Nanobody side chains at the surface of a Knr4/Smi1-like protein

The surface this nanobody covers is built from several beta strands, the loops beside them, part of a helix and the C-terminal tail of the target, a Knr4/Smi1-like domain-containing protein from Pseudomonadota. Structures and effects on binding are all computed here, with no experiment behind them.

Target sequence: MIKQNSFVPYPEAMLPKGFKYPQSYLKLAQSTHAINYDEQYSFPWWFENAESNISEVIDIYFEITGIPNLLPFARNQEWAACFDISDKSGNPKIIVVNLDNTKYYETFENFDTWLKEAENDGW

Starting nanobody: QLQLVESGGGLVQAGGSMRLSCAASRNNGFKMVGWHRQAPGKQRELVAKIKFARITYADSVKGRFTISRDNTKNTVYLQMNSLKVEDTAVYYCAAQEFNDPEIYWGQGTQVTVSS

Structure prediction before any mutation:
């Protein structure tokens, strides 16, 4: 199984004003080891690196999905996991959307809730 | 309310094949569809599911059973090949819609595998 070794979040200076990454996401980014593999299923998400222009990424996702304020952080085939950057709590809601059929989406209360489901069910 | 209706069960010889169907009363998008089974005196167990992009099978059925879905017909299928007496059970369809914590269950269909 192929594992992701590292990824690079956007620097704090690039983040929209008032938005903060959850600490558990930053902790994963500082790790040099992939998310644990369960022998019954693998972790199918690939965490995305920061691009040169965060505003362009947010605008492209709005154009594709019709949902504003999405900052994608991980990808699983046609599914994209995104922070809701309008959530300034430091533990933002997560929106997972199907880029090929954008009426299919799901929300999670925070990153840890999403990560638990992604690790346990191979989502 | 979402309703799920299973069909296709019955009596089949060991080594044979059978296809179960599950018709859903609406399609608002399903984040999970699946099949579970319950043999007499045993707990209900997962057989197969599709959740988002991932398909999962119980070890006891891998390579023999195939789950699939046809979104144009709001139908989920379980193709069961190389059936064993141990596969005898009531098979239940399950589905969960996007943004809904509730899992809906069908009434079940009996599958009996004779030796």
């Amino acid at each position: 199984m192929i594992k992701q070794n590292s990824f690079v979040p956007y620097p704090e200076a690039m983040l929209p004003k008032g938005f903060k990454y959850p600490q558990s996401y930053l902790k994963l980014a500082q790790s040099t080891h992939a998310i644990n593999y369960d022998e019954q299923y693998s972790f199918p998400w690939w965490f995305e690196n920061a691009e040169s222009n965060i505003s362009e990424v947010i605008d492209i996702y709005f154009e594709i999905t019709g949902i504003p304020n999405l900052l994608p952080f991980a990808r699983n085939q046609e599914w994209a996991a995104c922070f809701d950057i309008s959530d300034k709590s430091g533990n933002p809601k997560i929106i997972v959307v199907n880029l090929d059929n954008t009426k299919y989406y799901e929300t999670f209360e925070n990153f840890d809730t999403w990560l638990k489901e992604a690790e346990n069910d191979g989502w | 309310q979402l309703q799920l209706v299973e069909s296709g069960g019955g009596l089949v010889q060991a080594g044979g094949s059978m296809r179960l169907s599950c018709a859903a009363s609406r399609n608002n998008g399903f984040k999970m569809v699946g099949w579970h089974r319950q043999a007499p005196g045993k707990q209900r167990e997962l057989v197969a599911k599709i959740k988002f992009a991932r398909i999962t099978y119980a070890d006891s059925v891998k390579g023999r059973f195939t789950i699939s879905r046809d979104n144009t017909k709001n139908t989920v299928y379980l193709q069961m090949n190389s059936l064993k007496v141990e596969d005898t059970a009531v098979y239940y369809c399950a589905a969960q819609e996007f943004n809904d914590p509730e899992i809906y269950w069908g009434q079940g269909t009996q599958v009996t595998v004779s030796s």

Residues are numbered sequentially along each chain, without an antibody numbering scheme. Each trial makes one mutation in the binder and compares the variant with the parent, the best design so far. The starting design has no reliably modelled position on the target, so its contacts cannot be described.

Trial 1 makes Lys51Arg in CDR2, and the result is a loss of predicted affinity. Arginine keeps the positive charge but spreads it over a larger, flat guanidinium group. Neither parent nor variant is placed with confidence, so contacts cannot explain the difference. Lys51 stays.

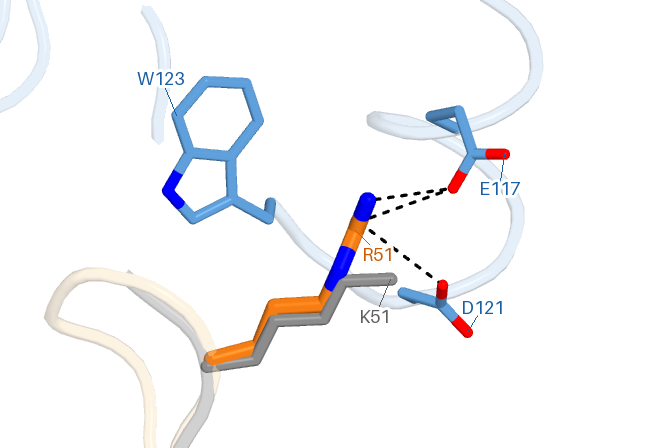
Lys51Arg, with the old side chain in gray, the new one in orange, and target residues Glu117, Asp121 and Trp123 in blue. These views use one predicted model apiece and draw its polar contacts as dashes; the description keeps to bonds found in a majority of the models.

In trial 2, predicted binding by the Asn99Arg variant trails that of the parent. A short, neutral amide in CDR3 becomes a long, positively charged side chain. The binding mode remains uncertain, which leaves open whether size or charge is responsible, and the mutation is dropped.

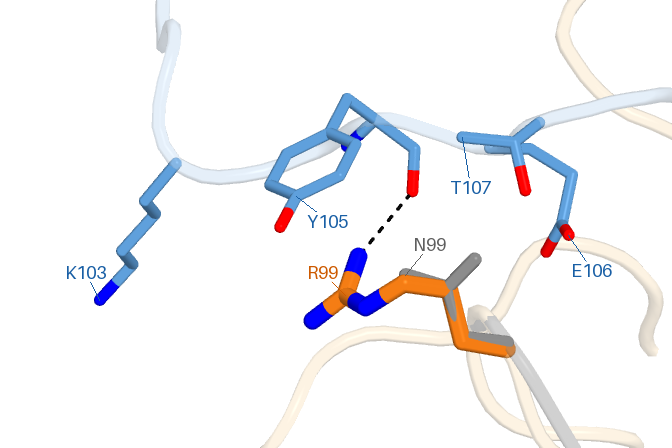
Asn99Arg, shown with target residues Lys103, Tyr105, Glu106 and Thr107.

For Asn99Ala, in trial 3, modelled affinity falls relative to the parent. Alanine removes the amide and adds no bulk. Since a larger and a smaller replacement both do worse, the amide itself may be useful, although there are no dependable contacts to confirm this. Asn99 is kept.

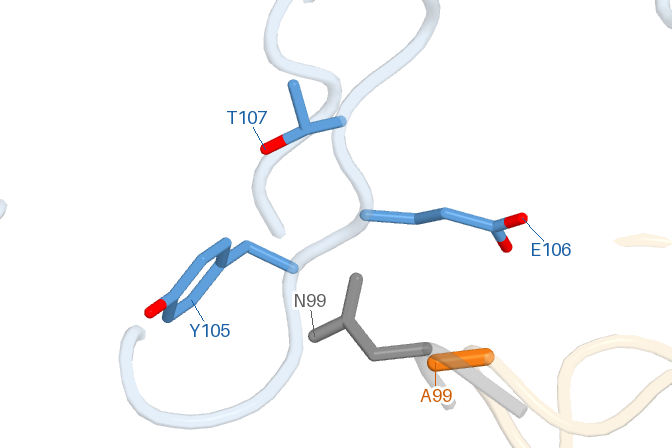
Asn99Ala, shown with the target's Tyr105, Glu106 and Thr107.

Trial 4, Phe52Lys in CDR2, brings a loss of predicted affinity. An aromatic ring gives way to a flexible, charged chain, and the complex is still poorly defined. The position may prefer a ring, but that is a guess from chemistry alone. The parent is unchanged.

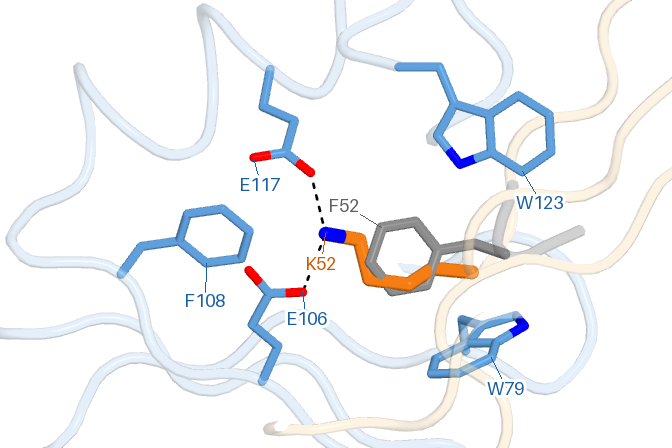
Phe52Lys, with target residues including Trp79, Glu106 and Phe108.

In trial 5, the Phe98Lys variant is expected to bind less well than the parent. This is the same exchange of ring for charge, now in CDR3, and again there is no trustworthy arrangement of the two proteins to interpret. Lysine is not adopted.

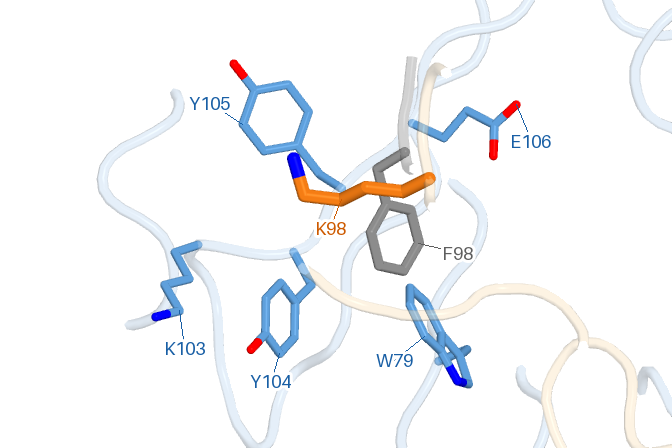
Phe98Lys, with target residues including Trp79, Tyr104 and Tyr105.

With Ala53Thr in trial 6, computed affinity falls. Threonine adds a hydroxyl and a branch close to the CDR2 backbone. The nanobody's placement is unsettled before and after, so the cause is unknown, and Ala53 remains.

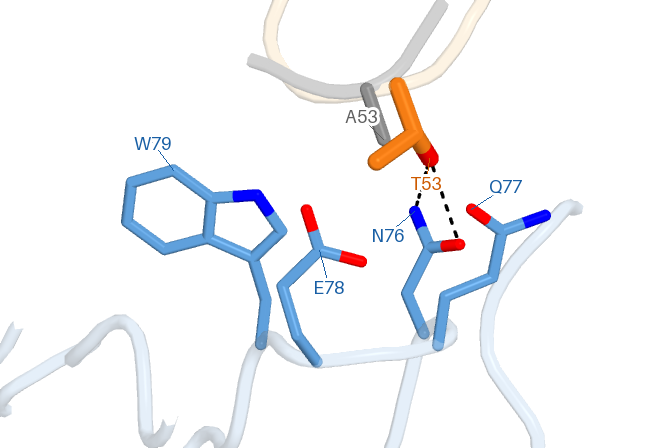
Ala53Thr, shown with target residues Asn76, Gln77, Glu78 and Trp79.

Trial 7, Arg54Thr in CDR2, gives a large gain in predicted affinity. The nanobody now takes up a well-defined position, in which Thr54 rests against the target's Pro44 and hydrogen bonds to its Asn76. Threonine offers a methyl group for packing and a hydroxyl for bonding, both at short reach, whereas arginine was probably too long for this spot. The variant becomes the parent.

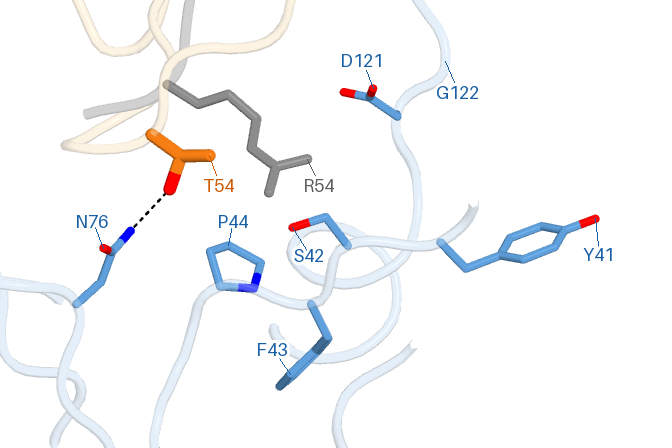
Arg54Thr, with target residues including Pro44, Asn76 and Asp121.

In trial 8, predicted binding by the Lys31Ile variant falls far behind that of the parent. Lys31, in CDR1, lies against the target's Glu106 and forms salt bridges with both that residue and Glu117. Isoleucine has no charge to offer these carboxylates, and with it the complex can no longer be modelled confidently. The charge pairing seems to help fix the binder in place, and Lys31 is retained.

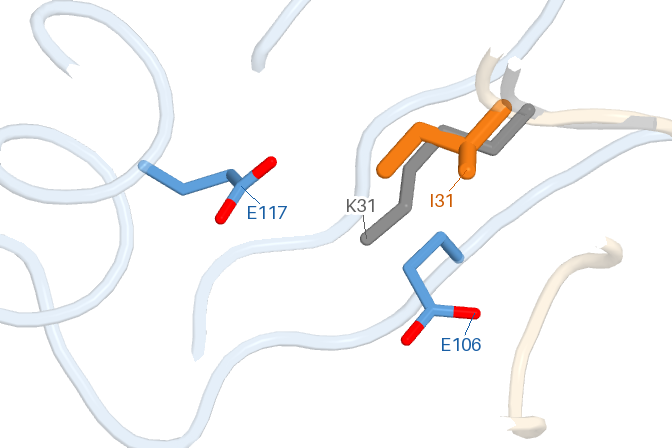
Lys31Ile, shown with the target's Glu106 and Glu117.

For Phe98Ser, in trial 9, expected affinity drops. Phe98 sits against an aromatic patch formed by the target's Trp79, Tyr104 and Tyr105, and serine exchanges that packing for a hydrogen bond to the Tyr105 backbone. Elsewhere, binder Asn27 gains packing and a hydrogen bond with target Tyr104, while binder Lys31 loses its salt bridge to target Glu117. The new contacts apparently do not repay the losses, so the parent stands.

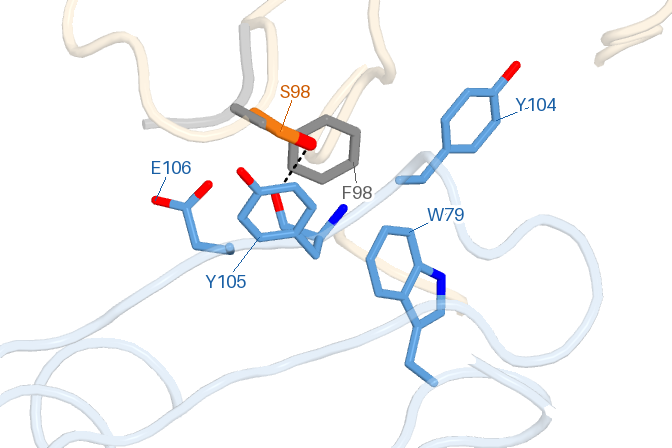
Phe98Ser, shown with target residues Trp79, Tyr104, Tyr105 and Glu106.

Trial 10, Ile103Trp in CDR3, leads to a loss of modelled affinity. Both side chains lie against Trp123, the target's last residue, so the contacts do not account for the outcome. The larger side chain finds no additional partner, and Ile103 stays.

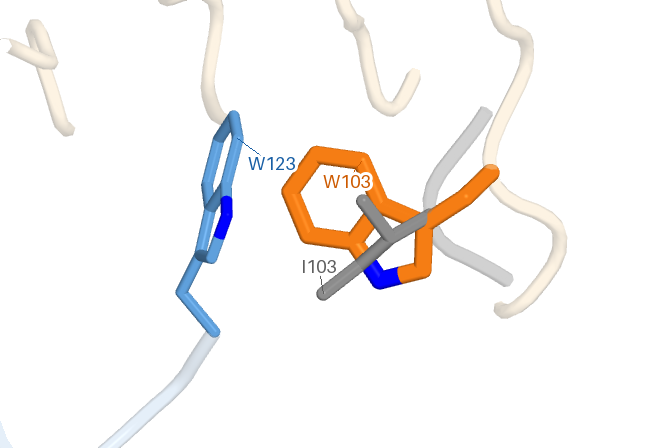
Ile103Trp, shown with the target's Trp123.

In trial 11, predicted binding by the Met32Trp variant resembles that of the parent. Met32, in CDR1, touches target Trp123, but the tryptophan makes no lasting contact with the target. The binder's His36 and Ala94 also come away from Trp123, and its Lys51 loses a hydrogen bond to the backbone of target Glu117. A new hydrogen bond from binder Thr56 to the backbone of target Asp121 may partly compensate. With no clear advantage, the mutation is left behind.

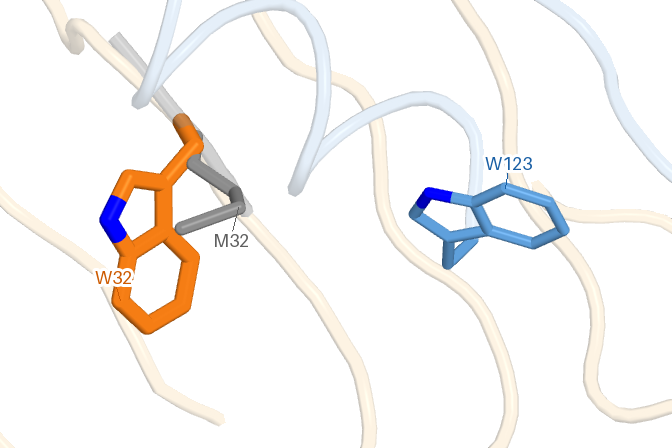
Met32Trp, shown with target residue Trp123.

For Phe98Leu, in trial 12, predicted affinity rises sharply. Leucine meets the same target residues as phenylalanine, Trp79, Tyr104 and Tyr105, so the identity of the partners does not explain the gain. A plausible reading is that a smaller, branched hydrocarbon fits among these rings more comfortably while keeping the nonpolar packing that serine gave up. Leu98 is carried forward alongside Thr54.

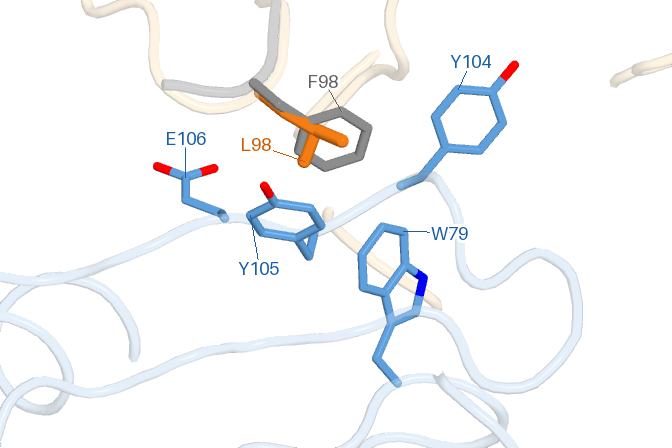
Phe98Leu, shown with the target's Trp79, Tyr104, Tyr105 and Glu106.

Trial 13, Gly34Trp in CDR1, causes a large loss of computed affinity. Glycine only grazes target Trp123. The tryptophan finds no stable contact of its own, and the binder's Met32, Ala94 and Ile103 all lose their packing against Trp123. Glycine probably serves by leaving room for the target's ring, so a residue can matter even when it touches very little. Gly34 is kept.

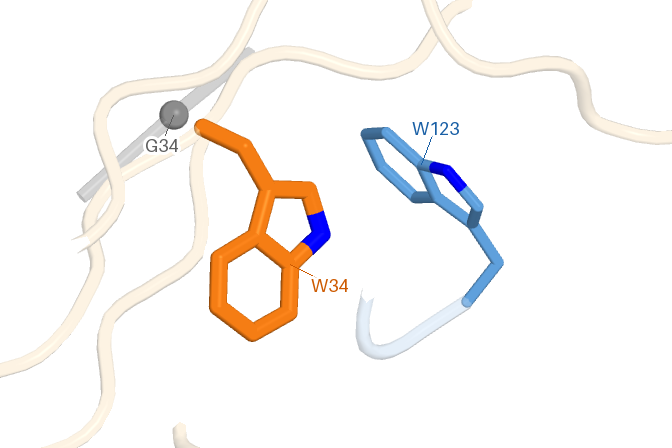
Gly34Trp, shown with Trp123 of the target.

In trial 14, modelled binding by the Thr54Met variant trails that of the parent. Methionine still reaches target Pro44, but it has no hydroxyl and the hydrogen bond to target Asn76 disappears. Binder Lys49 also stops packing against target Trp123. Together with the arginine result, this suggests that the site suits a short, polar side chain, and Thr54 remains.

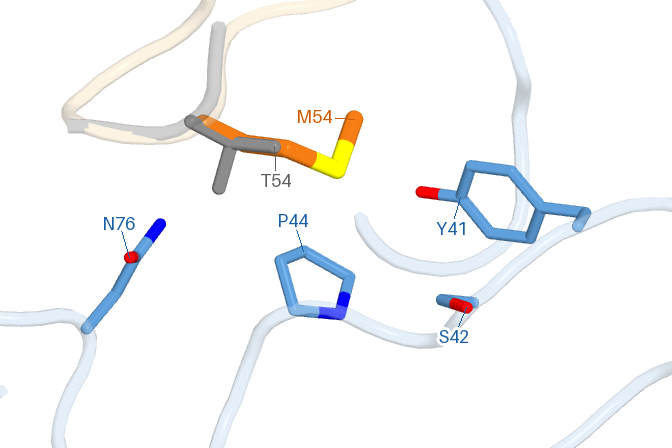
Thr54Met, shown with target residues Tyr41, Ser42, Pro44 and Asn76.

With Asn99Phe in trial 15, predicted affinity declines. Asn99 hydrogen bonds to the backbone of the target's Tyr105 and Thr107 and to the Thr107 side chain. Phenylalanine lies along the same strand and keeps the bond from its own backbone to target Glu106, but it cannot reproduce the bonds made by the amide. Packing is also lost between binder Lys49 and target Trp123, and between binder Leu98 and target Trp79. The strand appears to favor a compact hydrogen-bonding partner, which would fit the arginine and alanine results too. Asn99 stays.

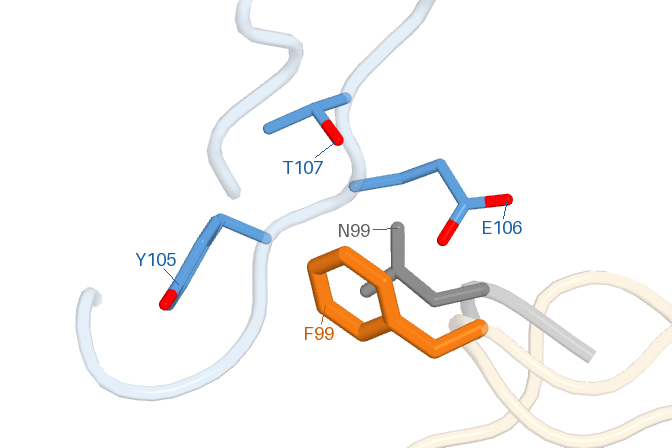
Asn99Phe, shown with target residues Tyr105, Glu106 and Thr107.

Trial 16, Phe30Leu in CDR1, leaves predicted affinity about level with the parent. Phe30 merely brushes target Trp79, and leucine has no consistent partner. Binder Asn99 loses its backbone hydrogen bond to target Glu106 and its bond to the side chain of target Thr107, evidently at little cost. Position 30 looks peripheral, and the parent is retained.

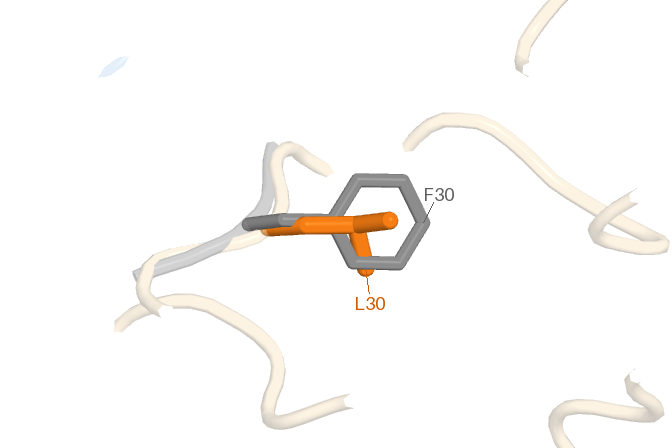
Phe30Leu, with no target residue near enough to be drawn.

In trial 17, the Phe52Ile variant is predicted to bind far less well than the parent. Phe52 fits against a hydrophobic group of target residues, Trp45, Trp79 and Val96. Isoleucine keeps the tryptophans and touches target Asn76, but no longer reaches Val96. The binder's Lys31, Lys49 and Lys51 lose packing against the target's Glu106, Trp123 and Glu117, respectively, although binder Leu98 gains contact with Glu106. Being hydrophobic seems insufficient here without the reach and flat face of a ring. The mutation is discarded.

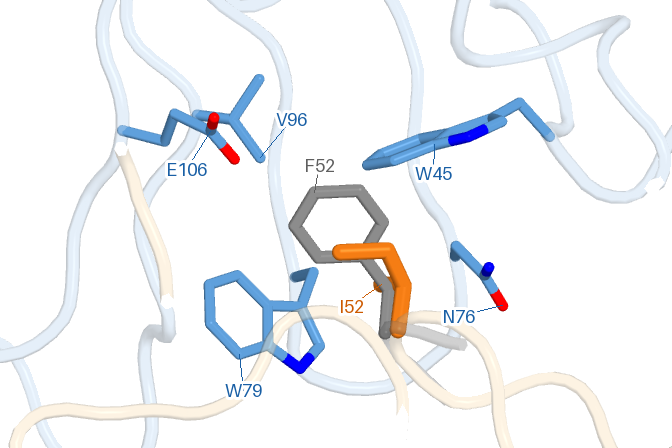
Phe52Ile, with target residues including Trp45, Asn76, Trp79 and Val96.

For Leu98Glu, in trial 18, expected affinity falls steeply. Glutamate stays in touch with target Tyr105 but loses the target's Trp79 and Tyr104. A carboxylate is costly to remove from water, and here it may also be repelled by target Glu106. Lysine, serine and glutamate have each done worse than the nonpolar residue they replaced at this position. Leu98 is kept.

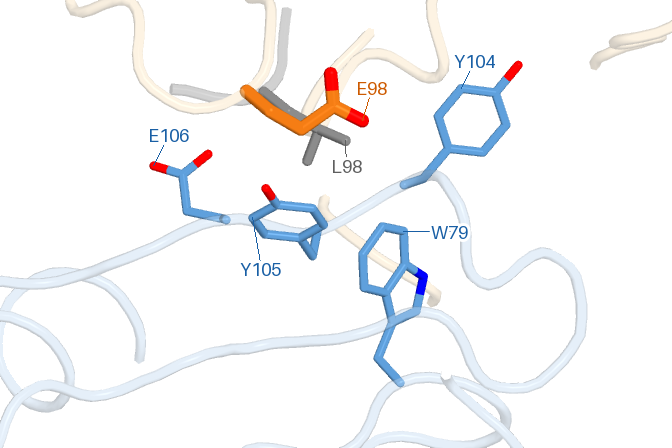
Leu98Glu, shown with target residues Trp79, Tyr104, Tyr105 and Glu106.

Trial 19, Phe52Tyr, yields a gain in predicted affinity. The ring keeps its packing against the target's Trp45, Trp79 and Val96, and the residue now also hydrogen bonds to target Glu106. Nearby, binder Leu98 gains packing against Glu106 as binder Lys31 loses it, and binder Asn99 gives up its bond to the side chain of target Thr107. The likely benefit is that the hydroxyl adds a polar contact while the aromatic fit is preserved. Tyr52 is carried forward.

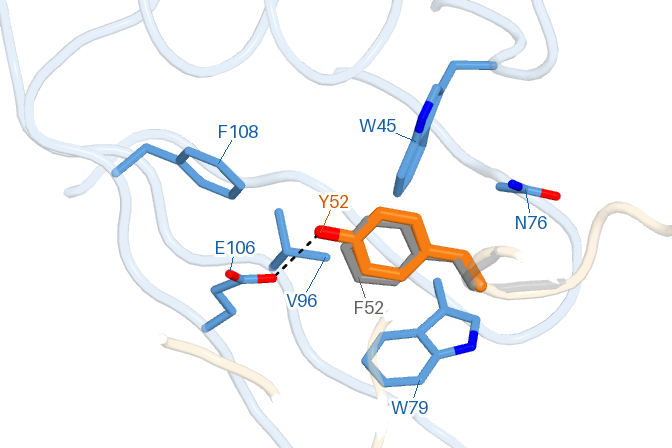
Phe52Tyr, with target residues including Trp45, Trp79, Val96 and Glu106.

The best design overall combines Arg54Thr, Phe98Leu and Phe52Tyr. Its interface is modelled with confidence, and its predicted binding is far better than that of the starting nanobody.

Final sequence: QLQLVESGGGLVQAGGSMRLSCAASRNNGFKMVGWHRQAPGKQRELVAKIKYATITYADSVKGRFTISRDNTKNTVYLQMNSLKVEDTAVYYCAAQELNDPEIYWGQGTQVTVSS

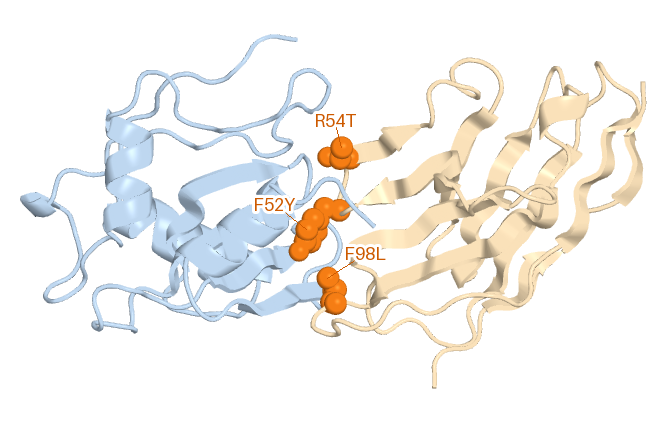
The whole final complex, with the target in pale blue, the binder in pale orange, and the side chains that differ from the start as orange spheres.

Against this target, the predictions favor nonpolar side chains of the appropriate shape on the aromatic surface around its Trp79. Binder position 52 does best with a ring that reaches the target's Trp45, Trp79 and Val96, preferably tyrosine, which also bonds to target Glu106. Binder position 98 does best with leucine against the target's Trp79, Tyr104 and Tyr105. Beside these, short polar residues are preferred: threonine at binder position 54 for the target's Pro44 and Asn76, and asparagine at 99 for the target strand from Tyr105 to Thr107.

The models also favor lysines facing the target's acidic side chains and tail. Binder Lys31 pairs with target Glu106 and Glu117, and binder Lys51 pairs with Glu117, while binder Lys49, which was not varied, bonds to the backbone of target Asp121 and Gly122. The target's Trp123 appears to need the space left by binder Gly34, where it is surrounded by the binder's Met32, His36, Lys49, Ala94, Ile103 and Trp105.

In the binder, the predictions argue against removing the charge at 31, placing bulky rings at 34 or 103, giving up the ring at 52, using long side chains at 54, putting polar or charged groups at 98, and replacing the amide at 99. Even the modest changes to arginine at 51 and threonine at 53 are disfavored, whereas leucine at 30 and tryptophan at 32 are tolerated without predicted benefit.